# A nanobody interface on a Streptomyces DUF3179 protein

A phenylalanine on a short helix is the most distinctive residue of this site on a DUF3179 domain-containing protein from Streptomyces. It lies among other aromatic side chains, close to a strand with accessible backbone. The binder is a nanobody (VHH), and both chains are numbered sequentially, without an antibody numbering scheme. All structures here are computed, so every effect on binding is a prediction rather than a measurement.

Target sequence: MLARDRSGRLADKDVVVGVRRGPHRLAISKERIEREGSVRAELGGAPVTVRWDRNLGTARSARDSDRDPAEAFDAMWFAWYAFYPDTRVLP

Starting nanobody: QVQLQESGGGLVQAGGSLRLSCAVSGIDAKYATVYWYRQAPGKQRELVAIIFNYDPAAYADSAKGRFTISRDNTKNTVYLQMDNLKPEDTAVYYCNALRGNTEYWGQGTQVTVSS

Each variant is made from, and compared with, the parent sequence, meaning the best design so far. Edits always refer to the nanobody.

## CDR1 and CDR2 against the helix and strand

With I50F+N53K+Y59T, all in CDR2, predicted binding is reduced. In the parent sequence, I50 rests on target F83, N53 hydrogen-bonds to the backbone of target D74, and Y59 only grazes target F83. The variant has no reliable bound model. A bulkier ring at 50 or a lost hydrogen bond at 53 could be responsible, but the edits cannot be separated.

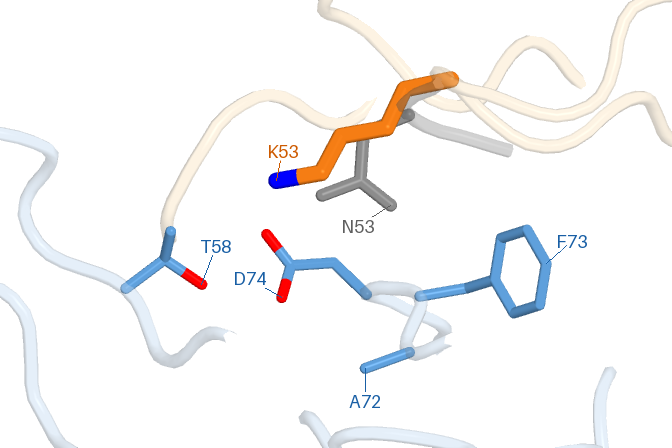
N53K near target F73 and D74, with the old side chain in gray, the new one in orange and target residues in blue. Dashes in these pictures mark polar contacts in a single prediction; only those that persist from model to model count as bonds in the text.

The CDR1 edit T33I improves predicted binding. Threonine hydrogen-bonds to the backbone of target D74, whereas isoleucine packs against target A75, A79 and F83. Both side chains branch at the beta carbon, but isoleucine replaces the hydroxyl with hydrocarbon, which probably suits this nonpolar patch well enough to outweigh the lost bond. Nearby, binder I50 gains contact with target L2, and binder D55 meets target F83 as binder A58 leaves it. T33I is carried forward.

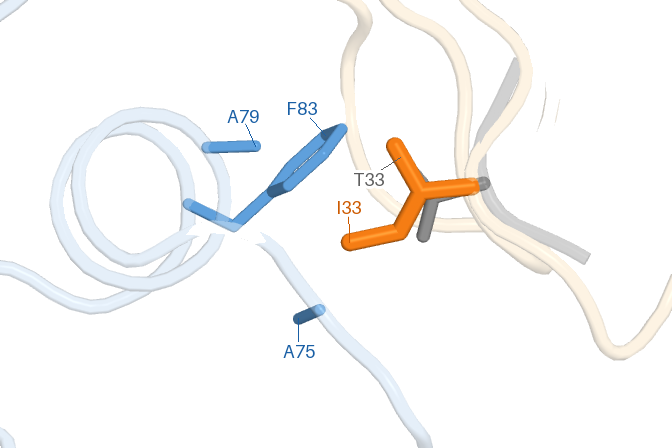
T33I beside target A75, A79 and F83.

Predicted binding is reduced by I50F+N53G+G100H. Before these edits, binder I50 fits against target L2, A79 and F83, N53 just brushes target R20, and the backbone of G100 in CDR3 hydrogen-bonds to target K30 and D74. No dependable complex emerges afterwards. Both variants containing I50F fare poorly, which suggests crowding against the helix, although neither tests it alone.

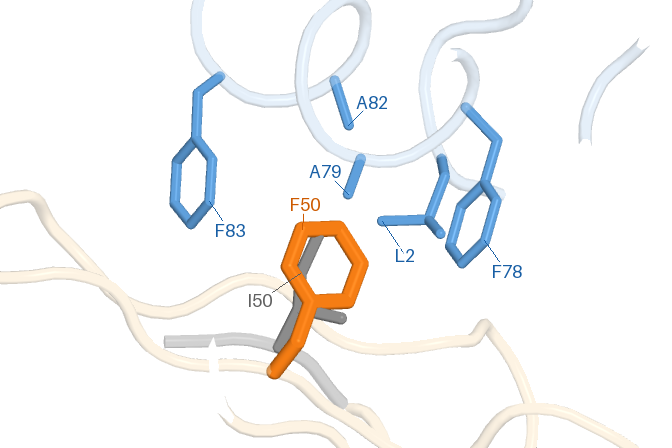
I50F with target L2, A79, A82 and F83.

F52W, in CDR2, greatly reduces predicted binding. The parent's phenylalanine sits among four target aromatics, F73, W80, F83 and Y84, and with tryptophan the nanobody cannot be placed with confidence. The larger indole may not fit a space that accommodates a single ring.

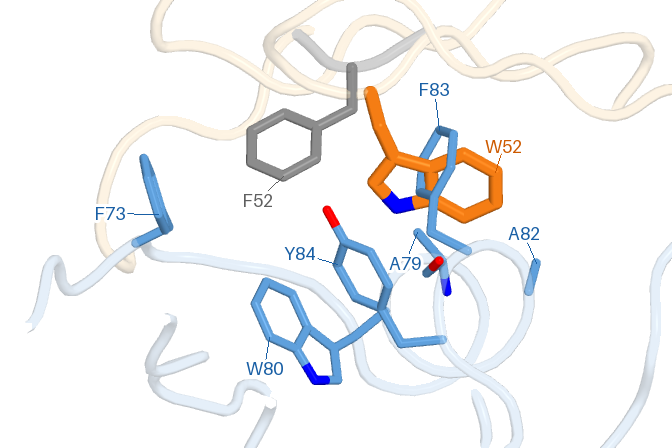
F52W among target F73, W80, F83 and Y84.

For Y35W, in CDR1, predicted binding is also sharply reduced. Binder Y35 lies against target M76, F78 and A79, where the strand leads into the helix, and in some models it hydrogen-bonds to the M76 backbone. The variant's pose is uncertain. Tryptophan is wider and lacks the hydroxyl, so either shape or hydrogen bonding could account for the result.

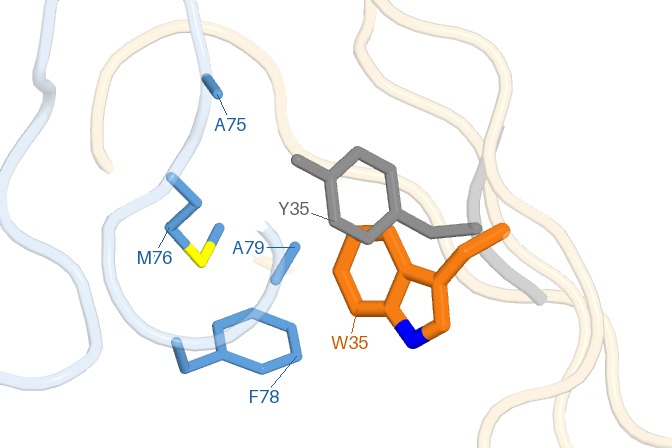
Y35W next to target M76, F78 and A79.

## CDR3 and the neighbouring loops

With N96L, at the base of CDR3, predicted binding is improved. Asparagine and leucine both make only marginal contact with target M76. Elsewhere, binder L98 gains packing on that methionine, while three interactions disappear: binder I50 with target L2, the G100 backbone hydrogen bond to target K30, and the salt bridge from binder E103 to target K13. These contacts do not readily explain the gain, though leucine may help settle the loop beside a nonpolar surface. N96L joins the parent sequence.

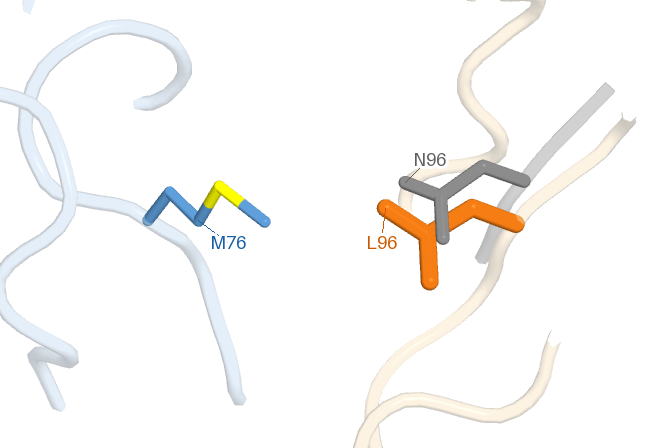
N96L near target M76.

Y31I+F52W+Y54G reduces predicted binding by a large margin. In the parent sequence, Y31 of CDR1 leans on target F73, F52 occupies the aromatic cluster, and Y54 of CDR2 has no consistent partner. The variant yields no trustworthy pose. Since F52W is already damaging alone, little can be concluded about the other two edits.

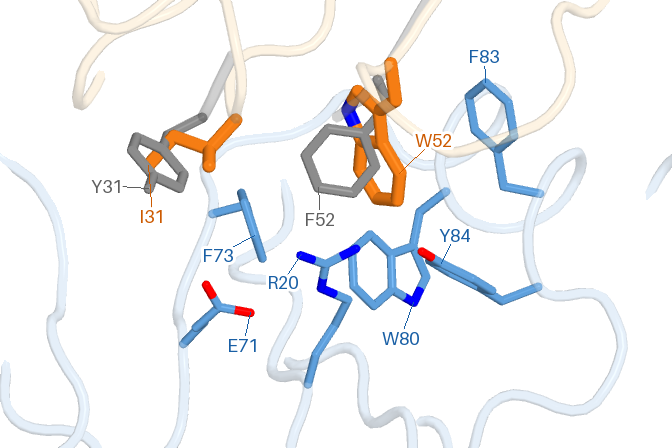
F52W and Y31I with target F73, W80, F83 and Y84.

The single CDR3 edit G100R reduces predicted binding. Arginine keeps the backbone hydrogen bond that glycine makes to target D74 and adds packing against target L56 and T58, so the contacts alone do not account for the decline. Losing glycine's backbone freedom, or confining a long charged side chain, may cost more than the packing returns. Glycine stays in the parent sequence.

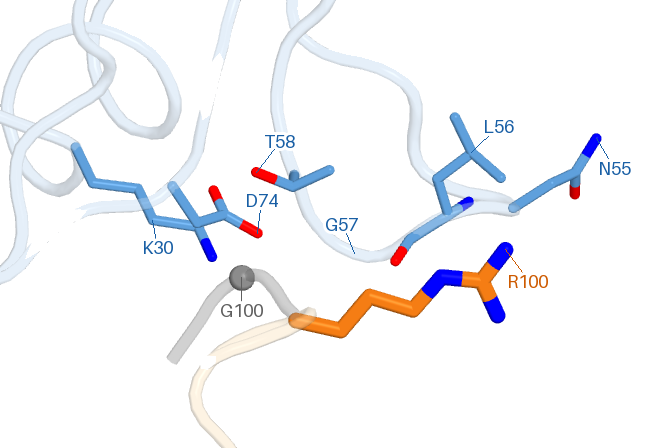
G100R beside target L56, T58 and D74.

## CDR2 and the rim of the aromatic cluster

Predicted binding is strongly reduced by N53L. The parent's asparagine has only a glancing contact with target R20, yet leucine leaves the complex without a reliable model. So small a contact does not explain so large an effect. Asparagine may support the CDR2 turn next to F52, a role that would also fit the earlier results with lysine and glycine, although those came with other edits.

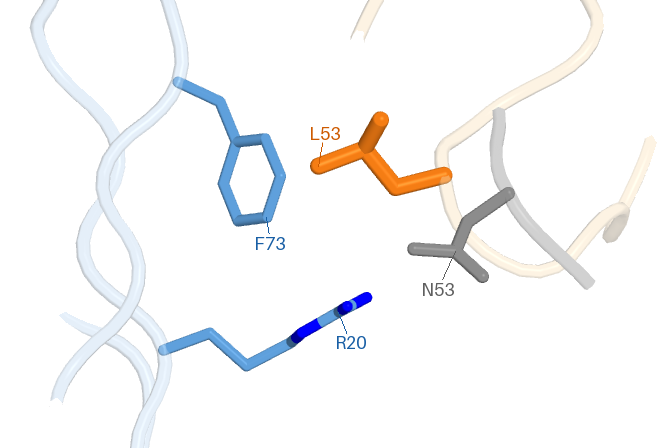
N53L near target R20 and F73.

The variant D55L+Y59V+R99H shows greatly reduced predicted binding. Binder D55 packs against target F83 and Y84 and hydrogen-bonds to Y84. The other two residues are peripheral, with Y59 skimming target L2 and R99, in CDR3, skimming target L56 and D74. The variant's binding mode is unresolved. Leucine cannot make aspartate's hydrogen bond, which makes D55L a plausible but unproven cause.

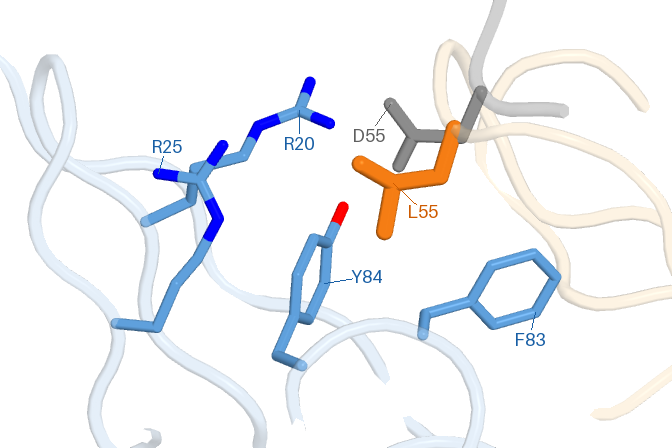
D55L with target R20, F83 and Y84.

With F52P, predicted binding is again heavily reduced. The ring that meets target F73, W80, F83 and Y84 is gone, and no convincing pose remains. Proline probably cannot reach across the cluster, and its constrained backbone may also distort CDR2.

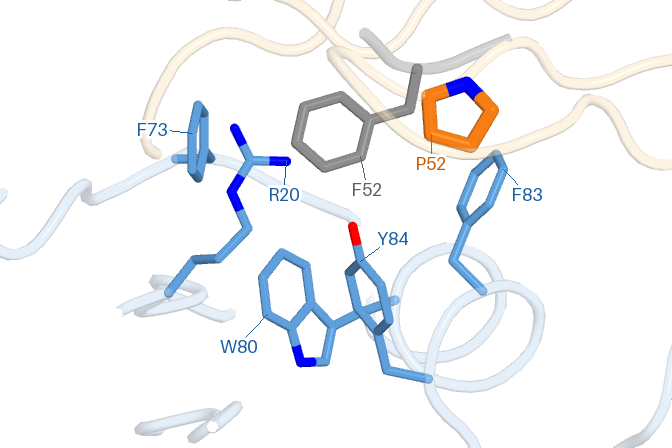
F52P facing target F73, W80, F83 and Y84.

I33H+Y59K+G100A brings a large reduction in predicted binding. The parent sequence has I33 against target A75, A79 and F83, Y59 at the fringe of target L2, and the G100 backbone bonded to target D74. The edited nanobody has no well-defined placement. A polar imidazole on the nonpolar patch would be expected to hurt, in keeping with the benefit of isoleucine over threonine, but the other edits may contribute.

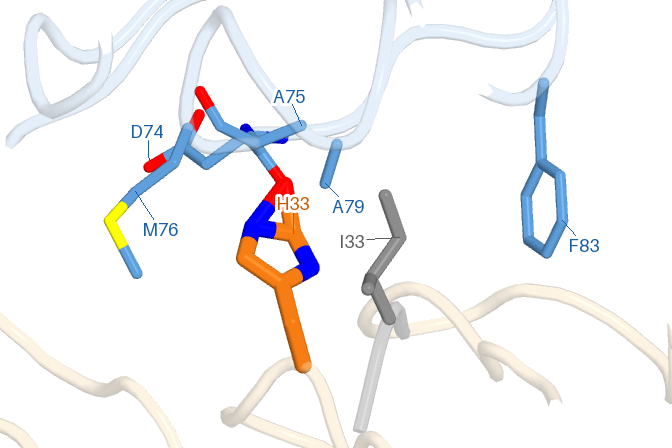
I33H beside target A75, A79 and F83.

For Y31P+F52Y+G100R, predicted binding is markedly reduced. These edits remove the ring that binder Y31 lays on target F73, add a hydroxyl within the aromatic cluster, and replace the glycine bonded to target D74. The resulting model is too uncertain to show new contacts. G100R is unfavorable alone in this parent, and the share of the other two edits cannot be read from this variant.

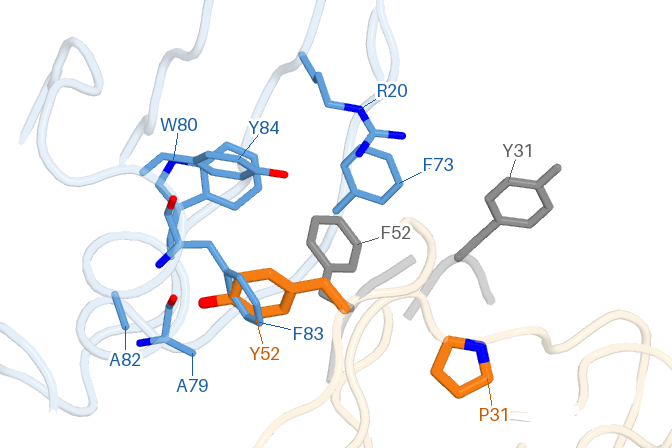
F52Y and Y31P with target F73, W80, F83 and Y84.

Y35L+I50Y+D55Q leaves predicted binding much reduced. All three original residues engage the helix or its ends. Binder Y35 packs on target M76, F78 and A79 and bonds to the M76 backbone, I50 covers target A79 and F83, and D55 contacts target F83 and bonds to Y84. The variant gives no credible complex. Two hydrogen bonds are put at risk while a ring again enters position 50, so no one edit can be blamed.

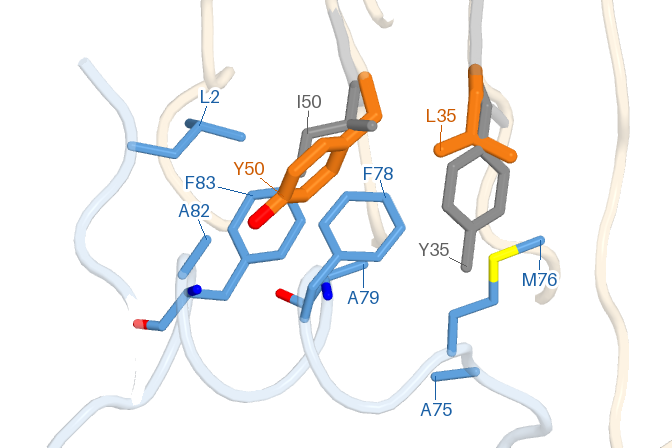
I50Y and Y35L against target M76, F78, A79 and F83.

On its own, F52Y reduces predicted binding severely. Tyrosine differs from the parent's residue by just a hydroxyl, yet the pose against target F73, W80, F83 and Y84 is no longer reliably recovered. That group may clash or be buried without a partner. Together with the tryptophan and proline results, this suggests a pocket closely matched to phenylalanine in size and polarity.

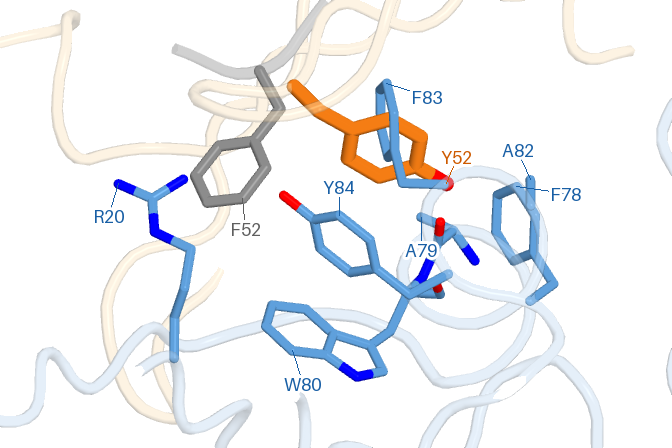
F52Y among target W80, F83 and Y84.

## The flanks of the site

With A58K+G100R+N101F, predicted binding is improved. In CDR2, A58 scarcely reaches target L2, whereas lysine packs against target L2, A82 and F83, presumably through its hydrocarbon stem. In CDR3, R100 retains the backbone hydrogen bond to target D74 and rests on target T58. Binder N101 only skirts target V15, K30, E34 and G57, but phenylalanine packs against target V15, V17, K30, W52, A59 and D74 and adds its own backbone hydrogen bond to D74.

Filling this largely nonpolar recess on the strands is an attractive explanation, although no variant isolates N101F or A58K. Because G100R alone reduces predicted binding, it may be either helped by its new neighbour or simply outweighed. All three edits are kept.

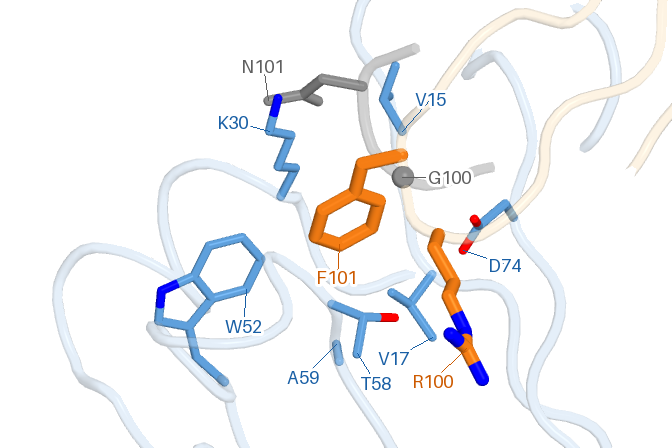
N101F and G100R with target V15, V17, K30, W52, T58, A59 and D74.

## What the target wants from a binder

The best design overall carries T33I+A58K+N96L+G100R+N101F. Its predicted binding is greatly improved over the starting nanobody, and its interface is modelled with confidence.

Final nanobody: QVQLQESGGGLVQAGGSLRLSCAVSGIDAKYAIVYWYRQAPGKQRELVAIIFNYDPAKYADSAKGRFTISRDNTKNTVYLQMDNLKPEDTAVYYCLALRRFTEYWGQGTQVTVSS

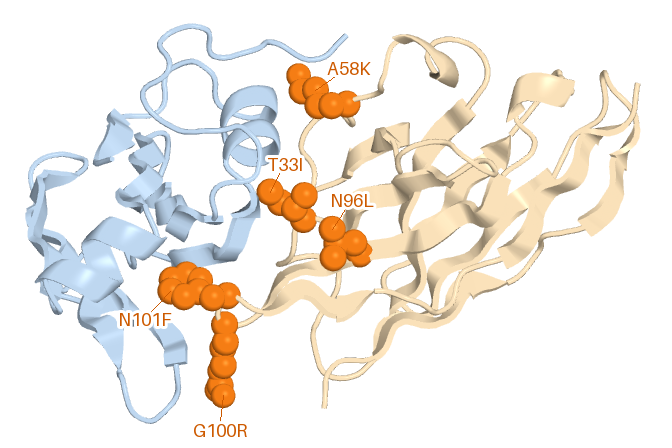
The whole final complex, with the target in pale blue, the binder in pale orange and side chains that differ from the start as orange spheres.

Around target F83, the predictions favor closely fitted nonpolar side chains: phenylalanine at binder position 52 within the aromatic cluster, and isoleucine at 33 and 50 over target A79 and F83. At the edges they favor keeping Y35, which bonds to the target M76 backbone, and N53, whose role may be structural. Binder Y31 on target F73 and D55 on target Y84 also persist, though neither is tested alone.

Along the strands, the predictions favor leucine at binder position 96, with L98 covering target V15, A75 and M76 and the CDR3 backbone bonded to target D74. A phenylalanine at 101 reaching target W52 and a lysine at 58 beside the helix are supported only as a set with R100.

The edits to avoid are tryptophan, tyrosine or proline at binder position 52, tryptophan at 35, leucine at 53, and arginine at 100 without its accompanying edits. Aromatic rings at 50 and histidine at 33 are also suspect, on the weaker evidence of combined edits. Overall, the predictions favor hydrophobic side chains that fit the available space, while preserving the polar residues that border them.